Client: What is the target, and where does the nanobody meet it?

Consultant: It is a phage tail assembly chaperone from Hyphomicrobiales, possibly just one domain. The site combines helical surface with neighbouring loops. All structures and outcomes here are computed, not measured in a lab.

Client: Here is the target: MSNKFGSLVADVAKPFRVELIDPTTEDVIRDKAGRAAYIDVWAADSDQARQYGKQKRKELNLRIKQSRNGKVEPDDAFEANIAMCAVITADWYLVDRLSREPIDVPCTPENAADLYSPSGMSWIFVQVWSEANNAANFLQKPPTTSPATPKLSSDLLPK

And the starting nanobody, numbered sequentially along the chain: EVQLVESGGGLVQAGGFLRLSCELRGSKYKYYPIAWFRQAPGKEREFVAGMLMFTEYAEFVKGRFTISRDNAKSTVYLQMSSLKPEDTAIYFCARNGYGWYLSDEDDYDYWGRGTQVTVSS

In silico complex, binder last:
């Protein structure tokens, strides 16, 4: 479906594949066959993220209405970002860094939140969240440019 | 080994602006949380702004300072505007190791040597 703003609009229907990097080697984590570990993530401004944000605001408003003094402490912003990152996690292929064996844990919001939590040394969270917030990952890239315009040959120039 | 190199400090008149840079060297891994702290003479070092994929600002700089990041250059910037004499301090760039809270100084493993910002009236 085309839109009136063309290529200025991000492709929010397609998740971005984050190939997981081992911070100790600075290389992509791979299984024994060479297949990269990855997490597929929707944009942080996706419809999935917006729906979660709306639900969190609705919950906050309800708690304010139920409070006698109208005061409720907001959730920790860091924990809120982990929860949102879990909601926008679409799929994954996880690999143990040391054994290089696949980790067969289903990609669910609960398991994603556990994977991203502080108790797990969430070095994975920072990679996934960083790429989810990078708008360039969700925009149509320009075509590769053709070779430069052919130069005028010296054979065509007067002596 | 990881090194943080600050630049862009200097002398500026009140109401002016500066842009500080913090370059991460010694690693191609780009997913580290980075923050700015500052320390005025005779005062404790205090959090200014930080990034862990989201931004956080100390209340005293909100609306005046902006933190940004260029992962391709491994560089974090602090754009300072509407500078006041109270902003005079040594500004330090710090990298959070694996901690979760941007404003917690104890979560930062690597520190730059600092760059002096002086705001004259």
């Amino acid at each position: 479906m085309s839109n009136k703003f063309g290529s200025l609009v991000a492709d929010v229907a397609k998740p971005f594949r984050v190939e997981l990097i081992d911070p100790t080697t600075e290389d992509v984590i791979r299984d024994k066959a060479g297949r990269a570990a990855y997490i597929d993530v929707w944009a942080a401004d996706s419809d999935q993220a917006r729906q979660y944000g709306k639900q969190k605001r609705k919950e906050l408003n309800l708690r304010i209405k139920q409070s006698r003094n109208g005061k409720v402490e907001p959730d920790d912003a860091f924990e809120a970002n982990i929860a949102m990152c879990a909601v926008i996690t679409a799929d994954w292929y996880l690999v143990d860094r040391l054994s290089r064996e696949p980790i067969d844990v289903p990609c669910t919001p609960e398991n994603a939140a556990d994977l991203y939590s502080p108790s797990g040394m969430s070095w994975i969270f920072v990679q996934v969240w960083s790429e989810a917030n990078n708008a360039a990952n969700f925009l149509q890239k320009p075509p590769t440019t053709s070779p430069a315009t052919p130069k005028l040959s010296s054979d065509l120039l007067p002596k | 080994e990881v090194q943080l190199v600050e630049s862009g400090g200097g002398l500026v008149q009140a109401g002016g602006f500066l842009r500080l840079s913090c370059e991460l060297r010694g690693s191609k891994y780009k997913y580290y949380p980075i923050a700015w702290f500052r320390q005025a003479p005779g005062k404790e070092r205090e959090f200014v702004a930080g990034m862990l994929m989201f931004t956080e600002y100390a209340e005293f700089v909100k609306g005046r300072f902006t933190i940004s990041r260029d992962n391709a250059k491994s560089t974090v910037y602090l754009q300072m505007s509407s500078l006041k004499p109270e902003d005079t301090a040594i500004y330090f760039c710090a990298r959070n190791g694996y901690g979760w809270y941007l404003s917690d100084e104890d979560d930062y493993d690597y520190w730059g040597r600092g760059t002096q910002v002086t705001v004259s009236s």

What happens with the binder edits Tyr31→Leu/Trp100→Leu?

Consultant: The variant is inferior by the score. In the starting design, Tyr31 of CDR1 lies against target Val126, Gln127 and Ser130 and hydrogen-bonds to Glu131, while Trp100 of CDR3 covers a patch around target Phe78 and Phe125. The variant has no reliable placement. Leucine cannot make Tyr31's hydrogen bond, which may matter, but the two edits cannot be separated here.

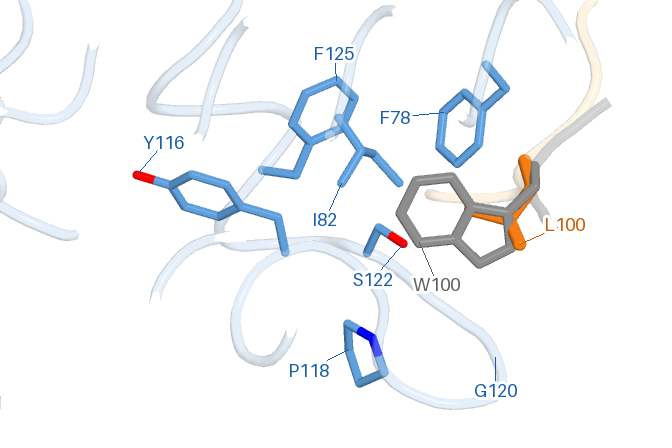
Trp100→Leu near target Phe78, Ser122 and Phe125, with the old side chain gray, the new one orange and target residues blue. Dashes in these pictures mark polar contacts in a single prediction; the text goes by what most predictions agree on, which may be fewer bonds.

Client: And Tyr31→Asp/Met53→Phe/Phe54→Leu?

Consultant: The modelled interface deteriorates, and the docking is uncertain. In CDR2, Met53 rests on target Trp129 and Ser130, while Phe54 only grazes the target. Aspartate at 31 would replace a ring with a negative charge near target Glu131, a plausible source of repulsion.

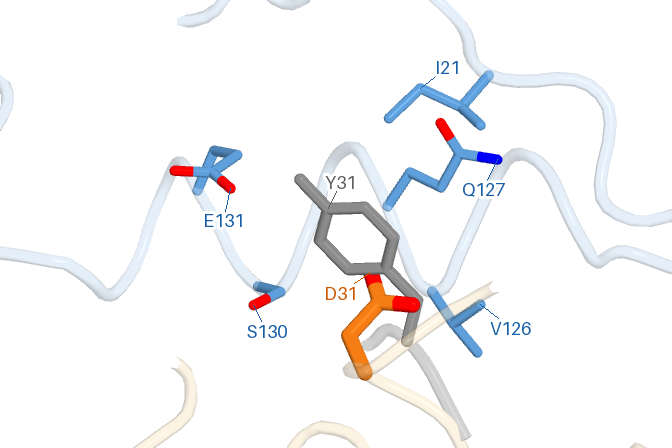
Tyr31→Asp, laid onto the earlier pose, near target Gln127, Ser130 and Glu131.

Client: What about Tyr29→Arg/Met53→Glu/Phe54→Leu/Trp100→Tyr?

Consultant: This is predicted to bind more weakly, with no dependable pose. Tyr29 in CDR1 normally nestles against target Ile21, Pro23 and Glu26 and hydrogen-bonds to Gln127. Charges at 29 and 53 may suit their partly nonpolar surroundings poorly, though any of the four edits could contribute.

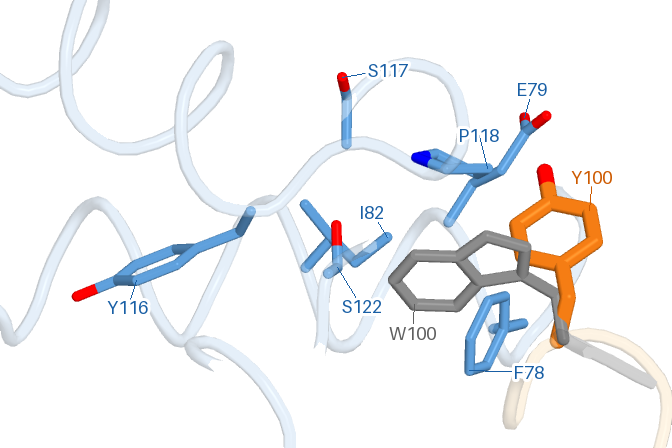
Trp100→Tyr, laid onto the earlier pose, near target Phe78, Ile82 and Pro118.

Client: How does Tyr31→Arg/Tyr32→Phe/Phe54→Asp fare?

Consultant: It is inferior by the score, so the starting sequence remains the working design. Tyr32 in CDR1 has no stable target contact to lose. Arginine at 31 could in principle pair with target Glu131, yet no convincing complex emerges. Perhaps charge cannot replace the ring's flat packing surface.

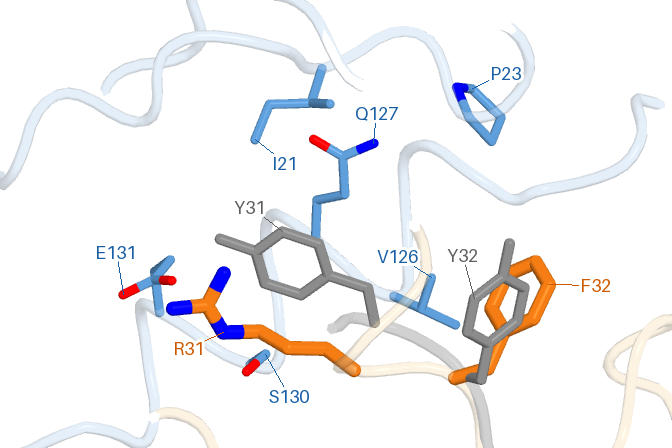
Tyr31→Arg/Tyr32→Phe, laid onto the earlier pose, near target Pro23, Gln127 and Glu131.

Client: What of Tyr98→Phe/Gly99→Ser/Trp100→Leu, all in CDR3?

Consultant: The modelled interface improves, and this becomes the working design. The nanobody shifts position. Whereas Tyr98 has no lasting contact, Phe98 sits against target Pro23 and Trp123 and makes a backbone hydrogen bond with Ser122. Leu100 keeps target Phe78 and Ser122 from tryptophan's broader footprint, and Ser99 makes no regular contact.

A ring without a hydroxyl plausibly suits that nonpolar spot, though the credit is shared. Since Leu100 is tolerated here, suspicion for the first round falls more on losing Tyr31.

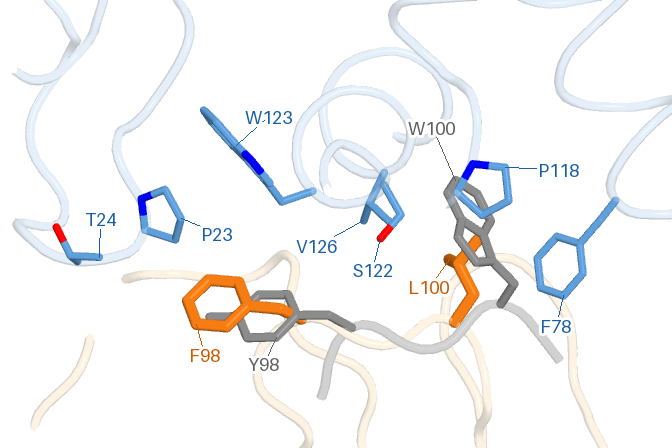
Trp100→Leu/Tyr98→Phe near target Pro23, Phe78, Ser122 and Trp123.

Client: From there, Lys28→Tyr/Met53→Gln/Phe98→Trp?

Consultant: Predicted binding is much weaker, and the pose is unresolved. In the working design, Lys28 of CDR1 has a backbone hydrogen bond with target Glu26, and Met53 touches Trp129, Ser130 and Asn133. Tryptophan may be too bulky for Phe98's place, or glutamine too polar for Met53's.

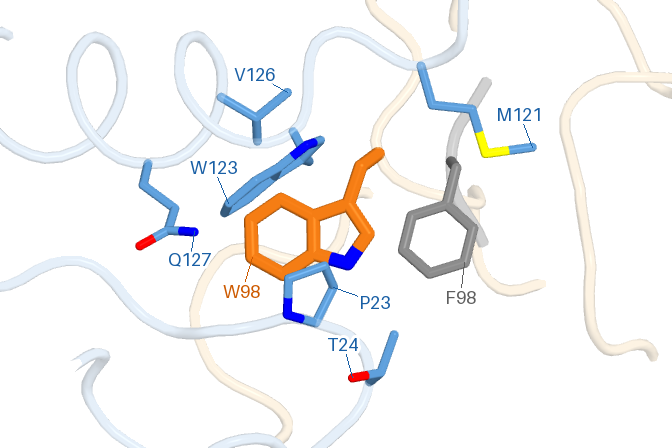
Phe98→Trp near target Pro23, Thr24 and Trp123.

Client: And Lys28→Arg/Tyr29→Trp/Tyr31→Thr/Met53→Ile?

Consultant: The modelled interface deteriorates sharply, leaving no trustworthy arrangement. Two CDR1 tyrosines go at once, along with the hydroxyls that can hydrogen-bond to target Gln127 and Glu131. That seems a likelier cause than the conservative change at 28.

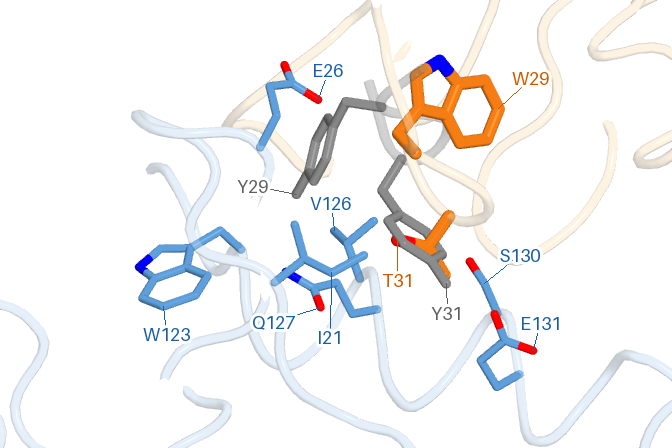
Tyr31→Thr/Tyr29→Trp near target Ile21, Glu26, Gln127 and Glu131.

Client: What does Ser27→Val/Lys30→Asp/Phe98→Arg do?

Consultant: By the score it is far inferior, and its placement is uncertain. In CDR1, Ser27 hydrogen-bonds to target Glu26 and Lys30 forms a salt bridge with Glu131. Valine has no hydroxyl, aspartate reverses the charge, and arginine brings a charge to Phe98's nonpolar site. Each could hurt.

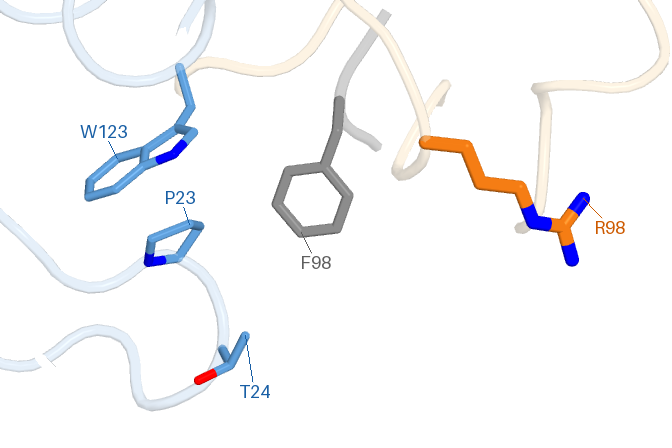
Phe98→Arg, laid onto the earlier pose, near target Pro23, Thr24 and Trp123.

Client: How about Tyr29→Gln/Lys30→Arg/Phe54→Ile/Leu100→Asn?

Consultant: It is predicted to bind far more weakly, with no settled pose. Arg30 preserves the charge, and Phe54 has only a glancing contact to lose. More suspect are the polar amides replacing Tyr29 on target Ile21 and Pro23 and Leu100 on Phe78, since both offer less hydrophobic surface.

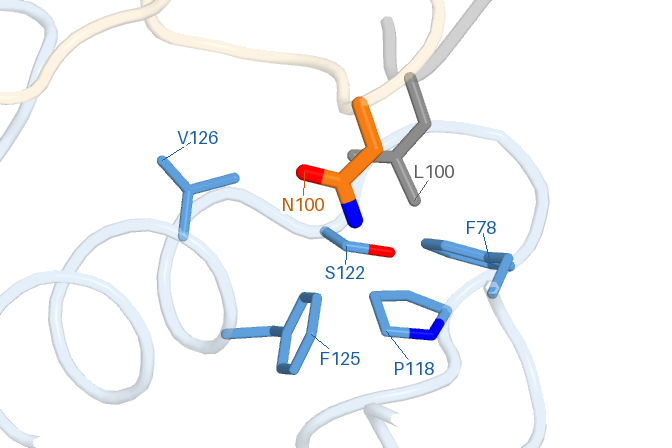
Leu100→Asn near target Phe78, Ser122 and Phe125.

Client: And Tyr29→Met/Leu52→Phe/Phe54→Val?

Consultant: There is a large deterioration in the modelled interface, and the docking cannot be trusted. Methionine is hydrophobic but lacks Tyr29's ring and hydroxyl. Leu52 in CDR2 leans on target Val126, where phenylalanine might crowd the fit. Neither explanation is tested alone.

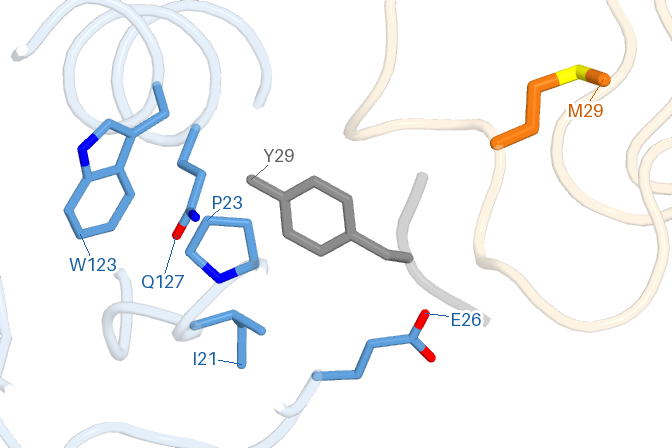
Tyr29→Met, laid onto the earlier pose, near target Ile21, Pro23 and Gln127.

Client: What comes of Pro33→Ala/Met53→Tyr/Phe54→Tyr/Asp106→Gly?

Consultant: This is superior by the score, and all four edits carry forward. Tyr53 keeps target Trp129 and trades Ser130 and Asn133 for Phe125. Tyr54 now rests properly on target Phe78, which Phe54 only brushes. Rings meeting this aromatic surface may explain the gain. Positions 33 in CDR1 and 106 in CDR3 have no consistent target contact before or after, so their share is unknown.

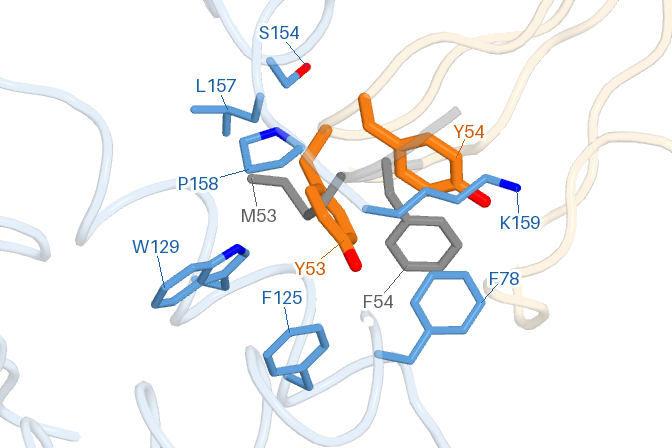
Met53→Tyr/Phe54→Tyr near target Phe78, Phe125 and Trp129.

Client: Then Met51→Arg/Tyr53→Leu/Leu100→Gln?

Consultant: Predicted binding weakens. Leu53 touches target Trp129 and Ser130, and Gln100 keeps Phe78 and Ser122, but both lose Phe125, which their predecessors contact in the working design. Binder Phe98 also swaps target Trp123 for Thr24. Position 51 in CDR2 stays off the interface. I infer that covering Phe125 is worthwhile.

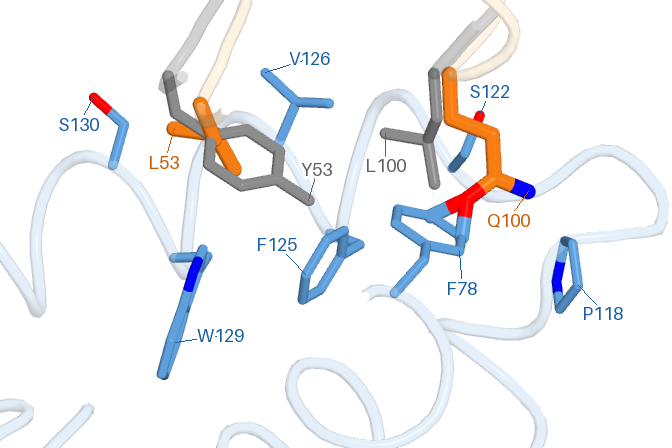
Leu100→Gln/Tyr53→Leu near target Phe78, Phe125 and Trp129.

Client: And Lys28→Arg/Tyr54→Thr/Phe98→Gln?

Consultant: The modelled interface deteriorates. Arg28 retains lysine's contacts with target Glu26 and its salt bridge to Asp27, and adds a hydrogen bond to the Glu26 backbone. But Thr54 loses target Phe78, and Gln98 gives up Pro23 and Trp123, merely skimming Ser122. The pose moves, and binder Tyr29 loses a backbone hydrogen bond with Glu26. The lost ring packing probably outweighs the added bond.

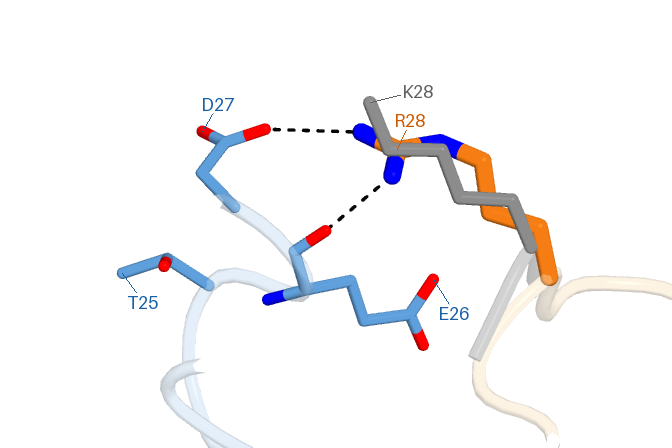
Lys28→Arg near target Thr25, Glu26 and Asp27.

Client: What about Tyr54→Leu/Tyr101→Arg?

Consultant: The result is inferior by the score. Tyr54 in CDR2 and Tyr101 in CDR3 both press on target Phe78, and neither replacement holds a target contact. Binder Leu100 picks up Val126, apparently too little compensation. This suggests Phe78 favors aromatic neighbours at one or both positions.

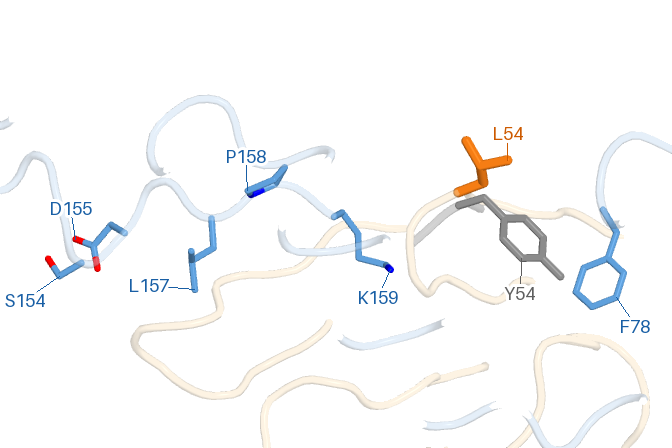
Tyr54→Leu near target Phe78, Leu157 and Pro158.

Client: And Tyr32→Pro/Gly97→Val?

Consultant: It is predicted to bind more tightly, and both edits are kept. Val97 in CDR3 reaches target Pro23, adding nonpolar contact where glycine has no side chain, although binder Phe98 loses Trp123. Pro32, like Tyr32, stays off the interface. It might stiffen CDR1, but the contacts cannot show that.

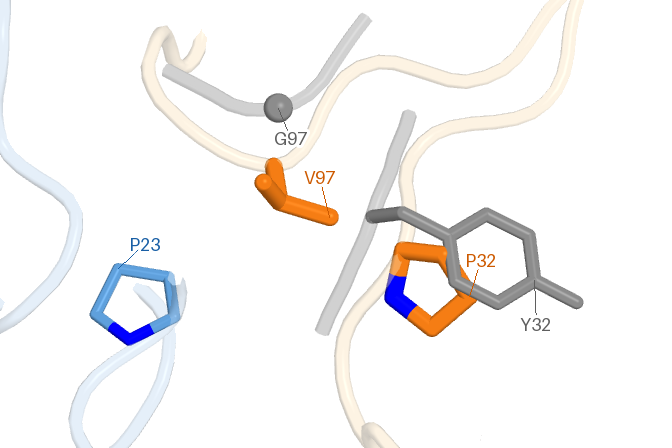
Gly97→Val/Tyr32→Pro with target Pro23.

Client: Which design is best overall?

Consultant: That one, which is far superior to the start by the score and has a confidently predicted interface: EVQLVESGGGLVQAGGFLRLSCELRGSKYKYPAIAWFRQAPGKEREFVAGMLYYTEYAEFVKGRFTISRDNAKSTVYLQMSSLKPEDTAIYFCARNVFSLYLSDEGDYDYWGRGTQVTVSS

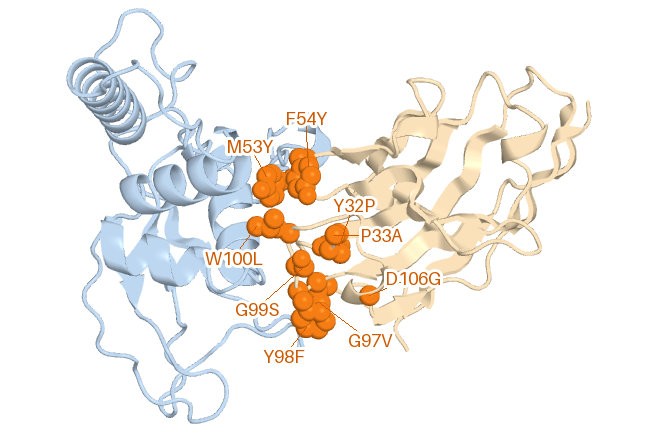
The final complex, with the target pale blue, the binder pale orange and side chains that differ from the start as orange spheres.

Client: So what does this target want from a binder?

Consultant: The predictions favor keeping Tyr29 and Tyr31, which combine packing with hydrogen bonds to target Gln127 and Glu131. They also favor polar partners for the target's acidic loop: Ser27 and Arg95 at Glu26, and Lys28 at Asp27.

Elsewhere they favor hydrophobic cover: Val97 and Phe98 at target Pro23 and Thr24, Leu52 on Val126, Tyr53 on Phe125 and Trp129, and Tyr54, Leu100 and Tyr101 around Phe78. They disfavor replacing the tyrosines at 29 and 31, removing the rings around Phe78, or putting amides or charges at 53, 98 or 100. Every round changes several residues, so these preferences are inferred from combinations.